The target is nicotinate-nucleotide adenylyltransferase from Flavobacteriaceae.

Target sequence: MKKSLICLALIGFINFSFSQIHQNNFDNYQLATVVINSPNYSYLQKVQDINTPVRVKKLENEVARYDIKTDPIYDLGFEENYKVIFEETKSKIVVTYDKHGSILTSFEKFEDVRLPKEVYASIANNYPGWAIVNDTYLVKYYQDKEKVHKIYKIEIAKDGTSKNLRINANGLLK

Starting nanobody, numbered sequentially along the chain: QVQLVESGGGLVQAEGSLRLSCLVSGDVSISGGAGWYRQAPGKQREFVARIIGSGVKLYADSVRGRFTISKDNSKKTLYLQMGSLQPEDTAVYYCRLLDGRAYWGQGTQVTVSS

Modelled complex:
Amino acid sequence: MKKSLICLALIGFINFSFSQIHQNNFDNYQLATVVINSPNYSYLQKVQDINTPVRVKKLENEVARYDIKTDPIYDLGFEENYKVIFEETKSKIVVTYDKHGSILTSFEKFEDVRLPKEVYASIANNYPGWAIVNDTYLVKYYQDKEKVHKIYKIEIAKDGTSKNLRINANGLLK
Amino acid sequence: QVQLVESGGGLVQAEGSLRLSCLVSGDVSISGGAGWYRQAPGKQREFVARIIGSGVKLYADSVRGRFTISKDNSKKTLYLQMGSLQPEDTAVYYCRLLDGRAYWGQGTQVTVSS
Repeated sequence: MKKSLICLALIGFINFSFSQIHQNNFDNYQLATVVINSPNYSYLQKVQDINTPVRVKKLENEVARYDIKTDPIYDLGFEENYKVIFEETKSKIVVTYDKHGSILTSFEKFEDVRLPKEVYASIANNYPGWAIVNDTYLVKYYQDKEKVHKIYKIEIAKDGTSKNLRINANGLLK
Repeated sequence: QVQLVESGGGLVQAEGSLRLSCLVSGDVSISGGAGWYRQAPGKQREFVARIIGSGVKLYADSVRGRFTISKDNSKKTLYLQMGSLQPEDTAVYYCRLLDGRAYWGQGTQVTVSS
């Protein structure tokens, strides 16, 4: 429970900092503070990297900020896990939370994302003359595993023939 | 002074569809988000779907792929498109603003016959 590195004690933070923050840019400042202090900050640290597109980050941030316990109909009868589906344009995240709001798993699918430079290079080198038709970015997160599975599924085509590739962010074909 | 009026419920056969509406009146906006909840006889009220201020839609797993939430801020109306309805979806459906307004309306009855 006391895993967060917070400059202020959690209790003192609630009493002190909230009364001090009324400034312009309030929304941006409050969002960053909530994300950093979220029990799911470790999820964000694992799923987000330098290549993560803004559209992907935005939805993942909503997943990390979600707190089912603040819903007034929170049913104590669901003391097991809660599965919630987050949807936005060409974006879906299926999340399982425990009863404390910690993310246990996240299965993420994003269509038509900007590909990392290394992915473009890998396709150009291994499939010269082939065109990218579409892409899907997939993320599998498990709280109890150190690795996050991240893969780009890319359809390429040439002269009426198509192929489906699986490439990681470093350009390695799977 | 804030009122929420649910409508669009009724009796429908399994695999059928219904569209629920929730008209919000009073000095309040729905741009910050709103949600649908339901309560079956003898059961606790449960979360069904939520649309938050950013436009992100949240769904309970039990309605995954079958229900679609939407809103129209200018009409102050929240919608729930329900498809592939099953007897287990039989309940009174309620809408609510995400700002934590305390009271529930009367809801709209949805009954799905087998």

Every structure and binding outcome here comes from computation, and none has been measured in an experiment.

What happens when the nanobody's CDR2 takes aspartate in place of Lys57 and phenylalanine in place of Tyr59?

Prediction: The pair is computed to be strongly unfavorable. In the starting design, these residues form backbone hydrogen bonds with Glu87 and Ile85 of a target strand, and Tyr59 also rests against Glu87. The variant cannot be placed reliably. Aspartate may be repelled by Glu87, but the loss of the tyrosine hydroxyl could also matter.

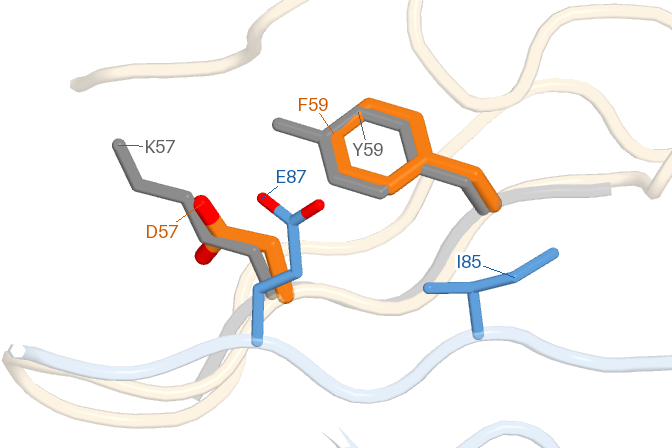
Asp57 and Phe59 overlaid on the earlier pose near target Ile85 and Glu87, with old side chains gray, new ones orange and target residues blue. The close-ups each come from a single predicted structure, whose polar contacts are dashed; the text counts only contacts that most of the models share.

How does the starting design fare with valine in place of Leu58 in CDR2 and aspartate in place of Leu98 in CDR3?

Prediction: This design is computed to be favorable and becomes the running best, carrying both changes forward. Like leucine, Val58 sits against the target's Tyr66, Val84 and Phe86, while neither residue at 98 makes a lasting contact. The pose shifts: binder Ser54 gains a hydrogen bond to target Glu62, Ile52 draws away from that glutamate, and binder Tyr37 trades target Ile73 for Pro72. The shorter valine may let the surfaces settle together, though Asp98 could contribute indirectly.

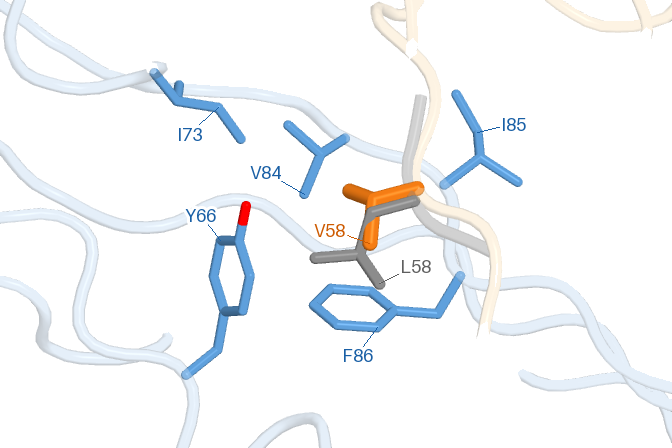
Valine in place of Leu58, beside target Tyr66, Val84 and Phe86.

What follows from methionine in place of Val56 and tryptophan in place of Val58, both in CDR2?

Prediction: Together they are computed to be highly unfavorable. The binder's two valines cover a hydrophobic patch, Val56 against target Leu59 and Phe86, and Val58 against Tyr66, Val84 and Phe86. With both enlarged, no dependable pose emerges, perhaps because the patch lacks room.

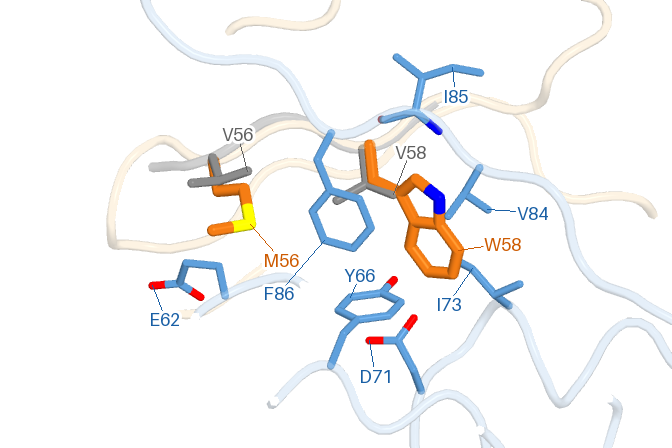
Met56 and Trp58 overlaid on the earlier pose near target Tyr66, Val84 and Phe86.

How does CDR2 respond to tyrosine in place of Ile52 and histidine in place of Lys57?

Prediction: The result is computed to be very unfavorable. Binder Ile52 only grazes target Glu62 and Tyr66, and Lys57 bonds to Glu87 through its backbone. The variant's placement is uncertain. A bulky ring at 52 might crowd the target, or removing a positive charge near Glu87 might be costly.

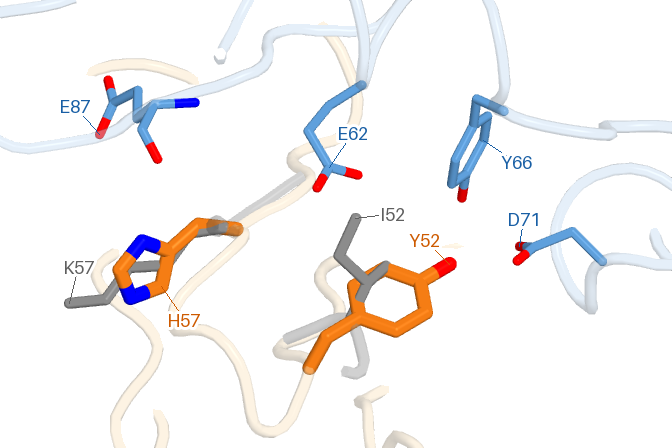
Tyr52 and His57 overlaid on the earlier pose near target Glu62, Tyr66 and Glu87.

What is the effect of proline in place of Arg96 in CDR3?

Prediction: The change is computed to be favorable, and Pro96 joins the running best. Arginine lies against the target's Pro72, whereas proline has no persistent contact. The gains appear in the binder's framework, where Tyr37 hydrogen-bonds to target Asp71 and both Tyr37 and Trp104 meet Ile73. Removing the long, charged side chain may let this target loop nestle closer.

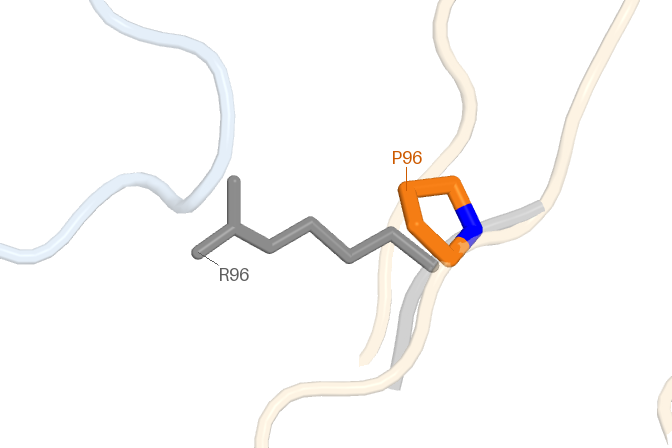
Proline in place of Arg96, with the old binder overlaid on the new pose and no target residue near enough to draw.

What about glycine in place of Ser54 and glutamine in place of Tyr59, both in CDR2?

Prediction: This combination is computed to be markedly unfavorable. Glycine lacks the hydroxyl that bonds to target Glu62 and merely brushes Glu88. Binder Gln59 keeps the backbone bond to target Ile85, but leans on that residue instead of Glu87, and the pose moves. Either lost contact could be responsible.

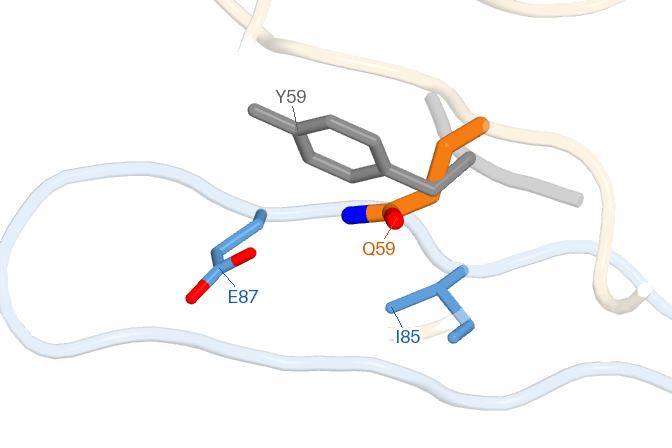
Glutamine in place of Tyr59, beside target Ile85 and Glu87.

How does the running best fare with asparagine in place of Tyr59 in CDR2 and tyrosine in place of Gly100 in CDR3?

Prediction: The design is computed to be strongly unfavorable. Binder Asn59 retains the backbone bond to target Ile85 and forms a hydrogen bond to Glu87, while binder Asp61 gains a salt bridge to target Lys83. Position 100 has no regular contact before or after. The added polar bonds may not make up for the ring that covered Glu87, although an indirect cost of Tyr100 remains possible.

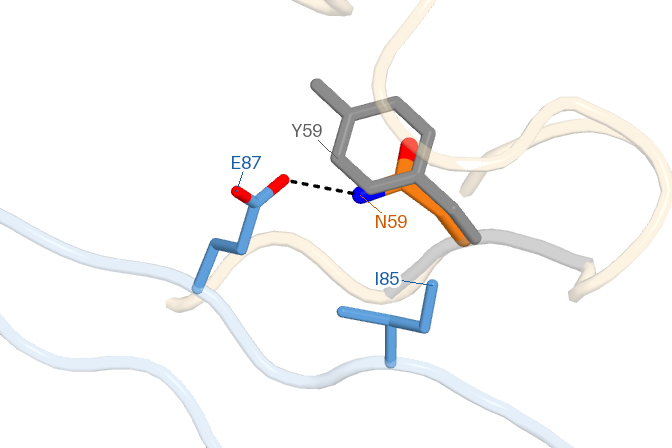
Asparagine in place of Tyr59, beside target Ile85 and Glu87.

What comes of valine in place of Ile52 and leucine in place of Val58 in CDR2?

Prediction: These changes are computed to be unfavorable by a wide margin. Position 52 still skims target Glu62, and Leu58 meets the same Tyr66, Val84 and Phe86 as valine. However, binder Asp61 loses a backbone hydrogen bond to target Lys83. The longer leucine may prop the neighboring backbones apart, but its effect cannot be separated from that of Val52.

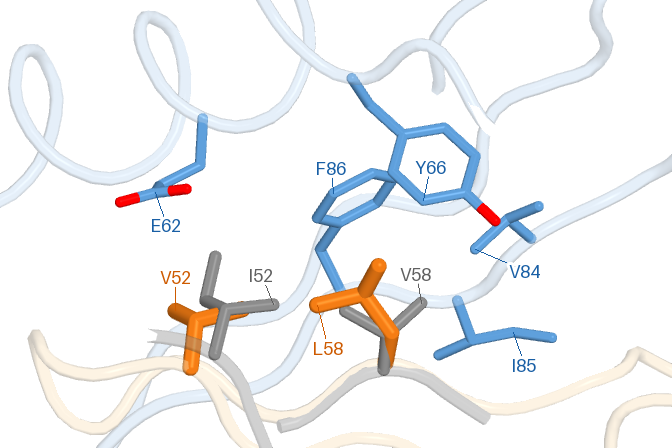
Val52 and Leu58 near target Glu62, Tyr66, Val84 and Phe86.

What if CDR2 carries glutamate in place of Val58 and phenylalanine in place of Tyr59?

Prediction: The pairing is computed to be highly unfavorable, with no trustworthy pose. Glutamate would put a charge against the target's Tyr66, Val84 and Phe86, where shedding its water is probably expensive. Phenylalanine preserves the ring that lies on target Glu87, but its own effect is unresolved.

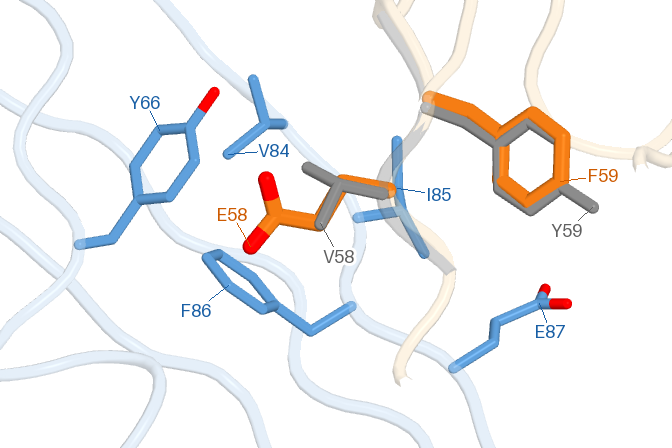
Glu58 and Phe59 overlaid on the earlier pose near target Tyr66, Val84, Phe86 and Glu87.

How does a design with arginine in place of Ser54 and leucine in place of Tyr59, both in CDR2, compare?

Prediction: It is computed to be unfavorable. Arginine replaces serine's hydrogen bond with salt bridges to target Glu62 and Glu88, and also touches target Lys58. Leucine keeps both the backbone bond to target Ile85 and the contact with Glu87. These contacts do not explain the decline, though exposed salt bridges often add little and leucine offers less surface than tyrosine.

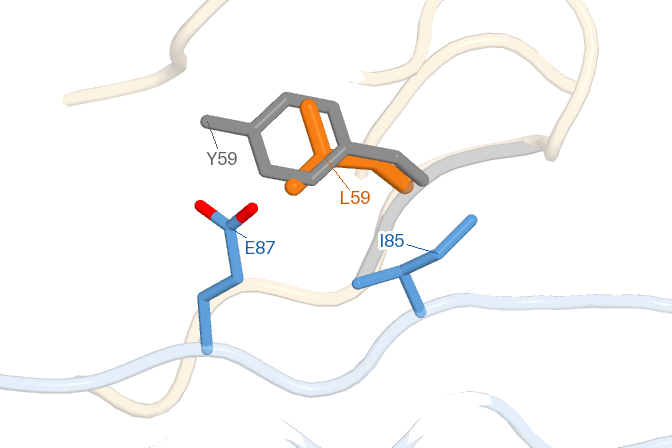
Leucine in place of Tyr59, beside target Ile85 and Glu87.

What does aspartate in place of Tyr59 do in CDR2?

Prediction: This single change is computed to be very unfavorable. Tyrosine bonds to target Ile85 through its backbone and lies against Glu87, while the aspartate variant finds no reliable position. Losing the ring and placing a negative charge beside a glutamate are both plausible causes.

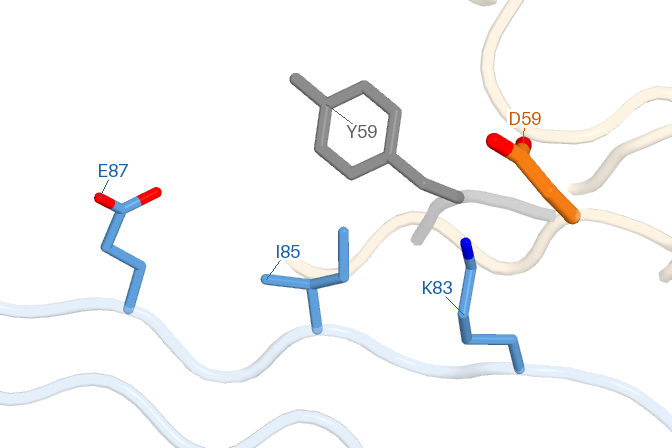
Aspartate in place of Tyr59, near target Lys83, Ile85 and Glu87.

What happens with threonine in place of Gly32 in CDR1 and arginine in place of Gly100 in CDR3?

Prediction: The design is computed to be roughly neutral, and the running best stands. Neither position holds a consistent target contact before or after. Binder Arg50 gains a hydrogen bond to target Tyr66 and Asp61 a salt bridge to Lys83, while binder Trp104 leaves target Ile73. These differences may offset one another.

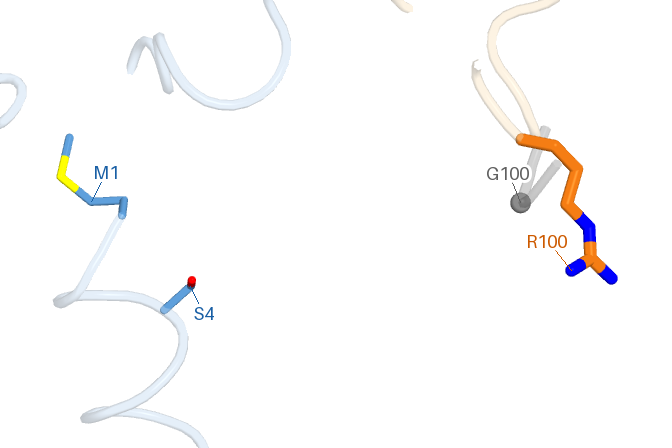
Arginine in place of Gly100, with target Met1 and Ser4.

What results from isoleucine in place of Val58 in CDR2 and valine in place of Gly100 in CDR3?

Prediction: The two changes are computed to be unfavorable. Binder Ile58 keeps target Tyr66 and Phe86 but loses Val84, and Val100, like glycine, has no stable contact. The hydrogen bonds from binder Tyr37 to target Asp71 and from Ser54 to Glu62 disappear. One extra carbon at 58 may disturb the fit, though Val100 could share the cost.

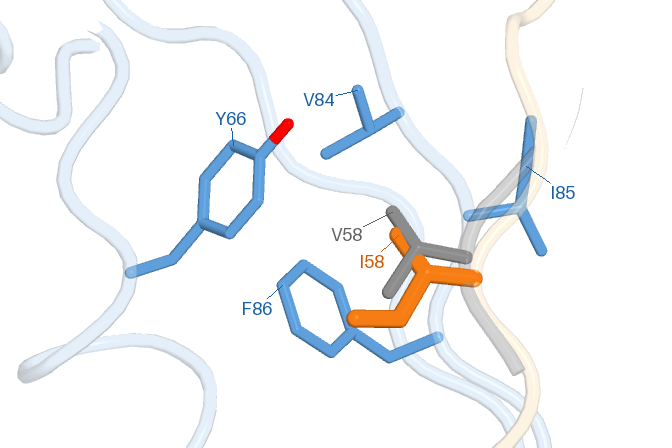
Isoleucine in place of Val58, beside target Tyr66, Val84 and Phe86.

How does CDR2 fare with asparagine in place of Ser54 and alanine in place of Val58?

Prediction: The outcome is computed to be strongly unfavorable, and the pose is left unresolved. Alanine may be too small to fill the space valine occupies among target Tyr66, Val84 and Phe86. Asparagine may also fail to reproduce serine's hydrogen bond to target Glu62.

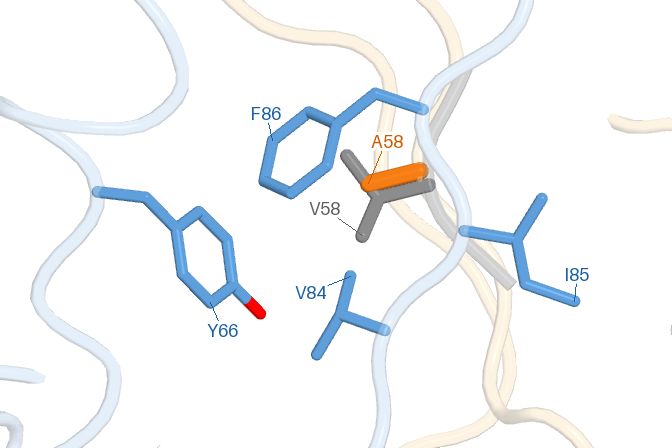
Alanine in place of Val58, near target Tyr66, Val84 and Phe86.

What is the effect of leucine in place of Ile52 in CDR2 and tyrosine in place of Pro96 in CDR3?

Prediction: The pair is computed to be favorable, and both changes enter the running best. Ile52 only skims target Glu62, while leucine lightly touches Tyr66 and Phe86 as well. Unlike proline, binder Tyr96 lies against target Pro72, and aromatic rings often pair well with proline. Binder Phe47 now meets target Val84, Val56 reaches Glu62, and Arg50 hydrogen-bonds to Tyr66, although Trp104 loses Ile73. Broader contact may explain the gain, but neither change can be credited alone.

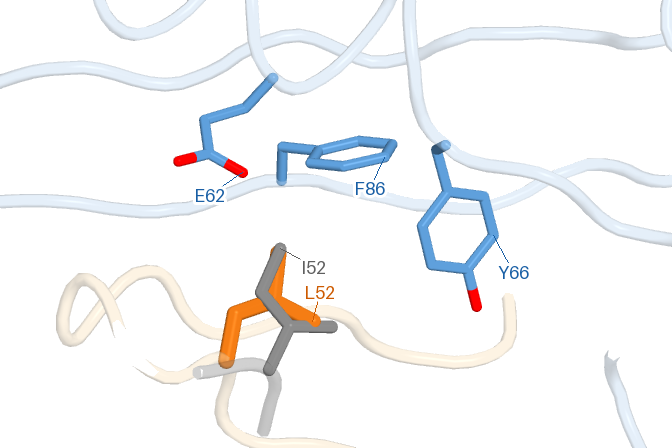
Leucine in place of Ile52, beside target Glu62, Tyr66 and Phe86.

What follows from leucine in place of Arg50 and arginine in place of Ser54, both in CDR2?

Prediction: This design is computed to be highly unfavorable and has no credible pose. Binder Arg50 supplies a salt bridge to target Asp71 and a hydrogen bond to Tyr66, neither of which leucine's side chain can form. The serine that bonds to target Glu62 is gone too.

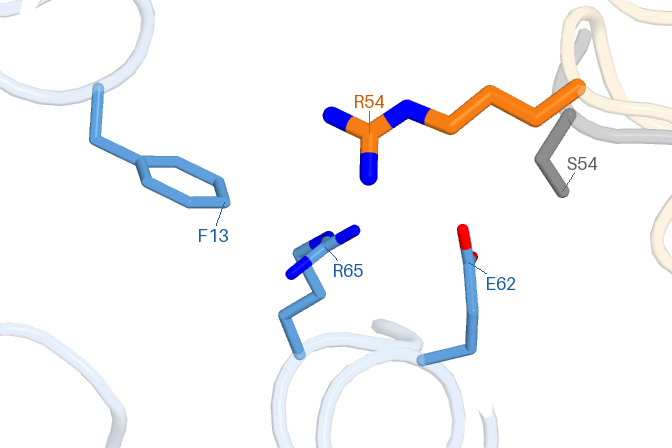
Arginine in place of Ser54, overlaid on the earlier pose near target Phe13, Glu62 and Arg65.

What does leucine in place of Arg50 do by itself?

Prediction: On its own, the change is computed to be strongly unfavorable. Leucine gives up the bonds to target Asp71 and Tyr66, only just reaching the tyrosine, and binder Val58 also loses contact with that ring. Arginine thus appears both to pair with the acidic residue and to help seat the neighboring hydrophobic contact.

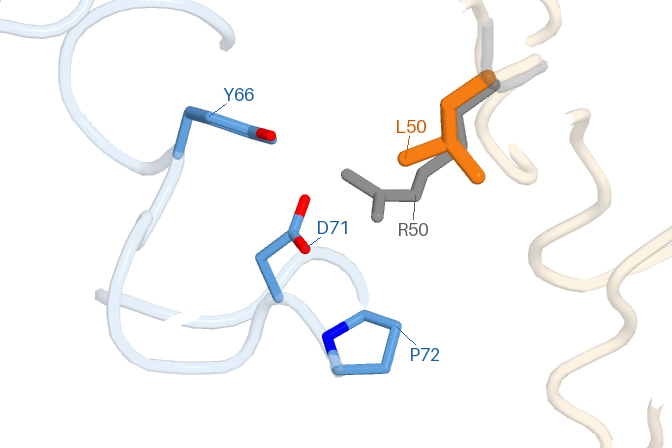
Leucine in place of Arg50, near target Tyr66, Asp71 and Pro72.

How does the running best fare with asparagine in place of Val58 in CDR2 and arginine in place of Tyr96 in CDR3?

Prediction: These changes are computed to be very unfavorable, leaving the placement in doubt. Asparagine would bring a polar amide to target Tyr66, Val84 and Phe86, and arginine removes the ring lying on Pro72. Earlier designs hold a pose with Arg96, so Asn58 is the likelier cause of the lost pose.

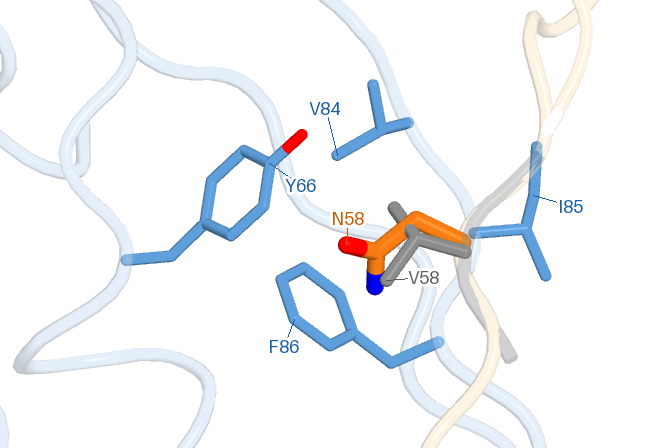
Asparagine in place of Val58, overlaid on the earlier pose near target Tyr66, Val84 and Phe86.

The best design overall has leucine in place of Ile52, valine in place of Leu58, tyrosine in place of Arg96 and aspartate in place of Leu98. It is computed to be far more favorable than the start, and its interface is predicted with confidence.

Its sequence: QVQLVESGGGLVQAEGSLRLSCLVSGDVSISGGAGWYRQAPGKQREFVARILGSGVKVYADSVRGRFTISKDNSKKTLYLQMGSLQPEDTAVYYCYLDDGRAYWGQGTQVTVSS

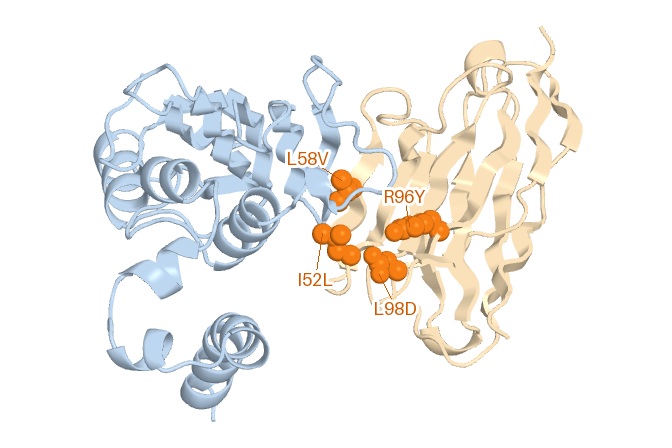
The whole complex, with the target pale blue, the binder pale orange and side chains that differ from the start as orange spheres.

For this target, the predictions favor a binder whose CDR2 runs along a target strand, with positions 57 and 59 forming backbone bonds to Glu87 and Ile85. They favor tyrosine at 59, covering Glu87, and compact valines at 56 and 58 on the hydrophobic patch of target Leu59, Tyr66, Val84 and Phe86. Around this core, they favor Arg50 for target Asp71 and Tyr66, Ser54 for Glu62, and a lightly touching leucine at 52.

On the target loop spanning Asp71 to Ile73, the favored arrangement has binder Tyr96 against Pro72, supported by framework Tyr37, Arg45 and Trp104. The framework also sets Phe47 against target Val84, Asp61 against Lys83, and Arg64 against Ile85 and Val94.

The clearest changes to avoid, each computed in isolation, are leucine at 50 and aspartate at 59, while arginine at 96 is less favorable than proline. Paired changes also argue against larger, smaller or polar residues at 58, and against other replacements for Tyr59, even where they add hydrogen bonds.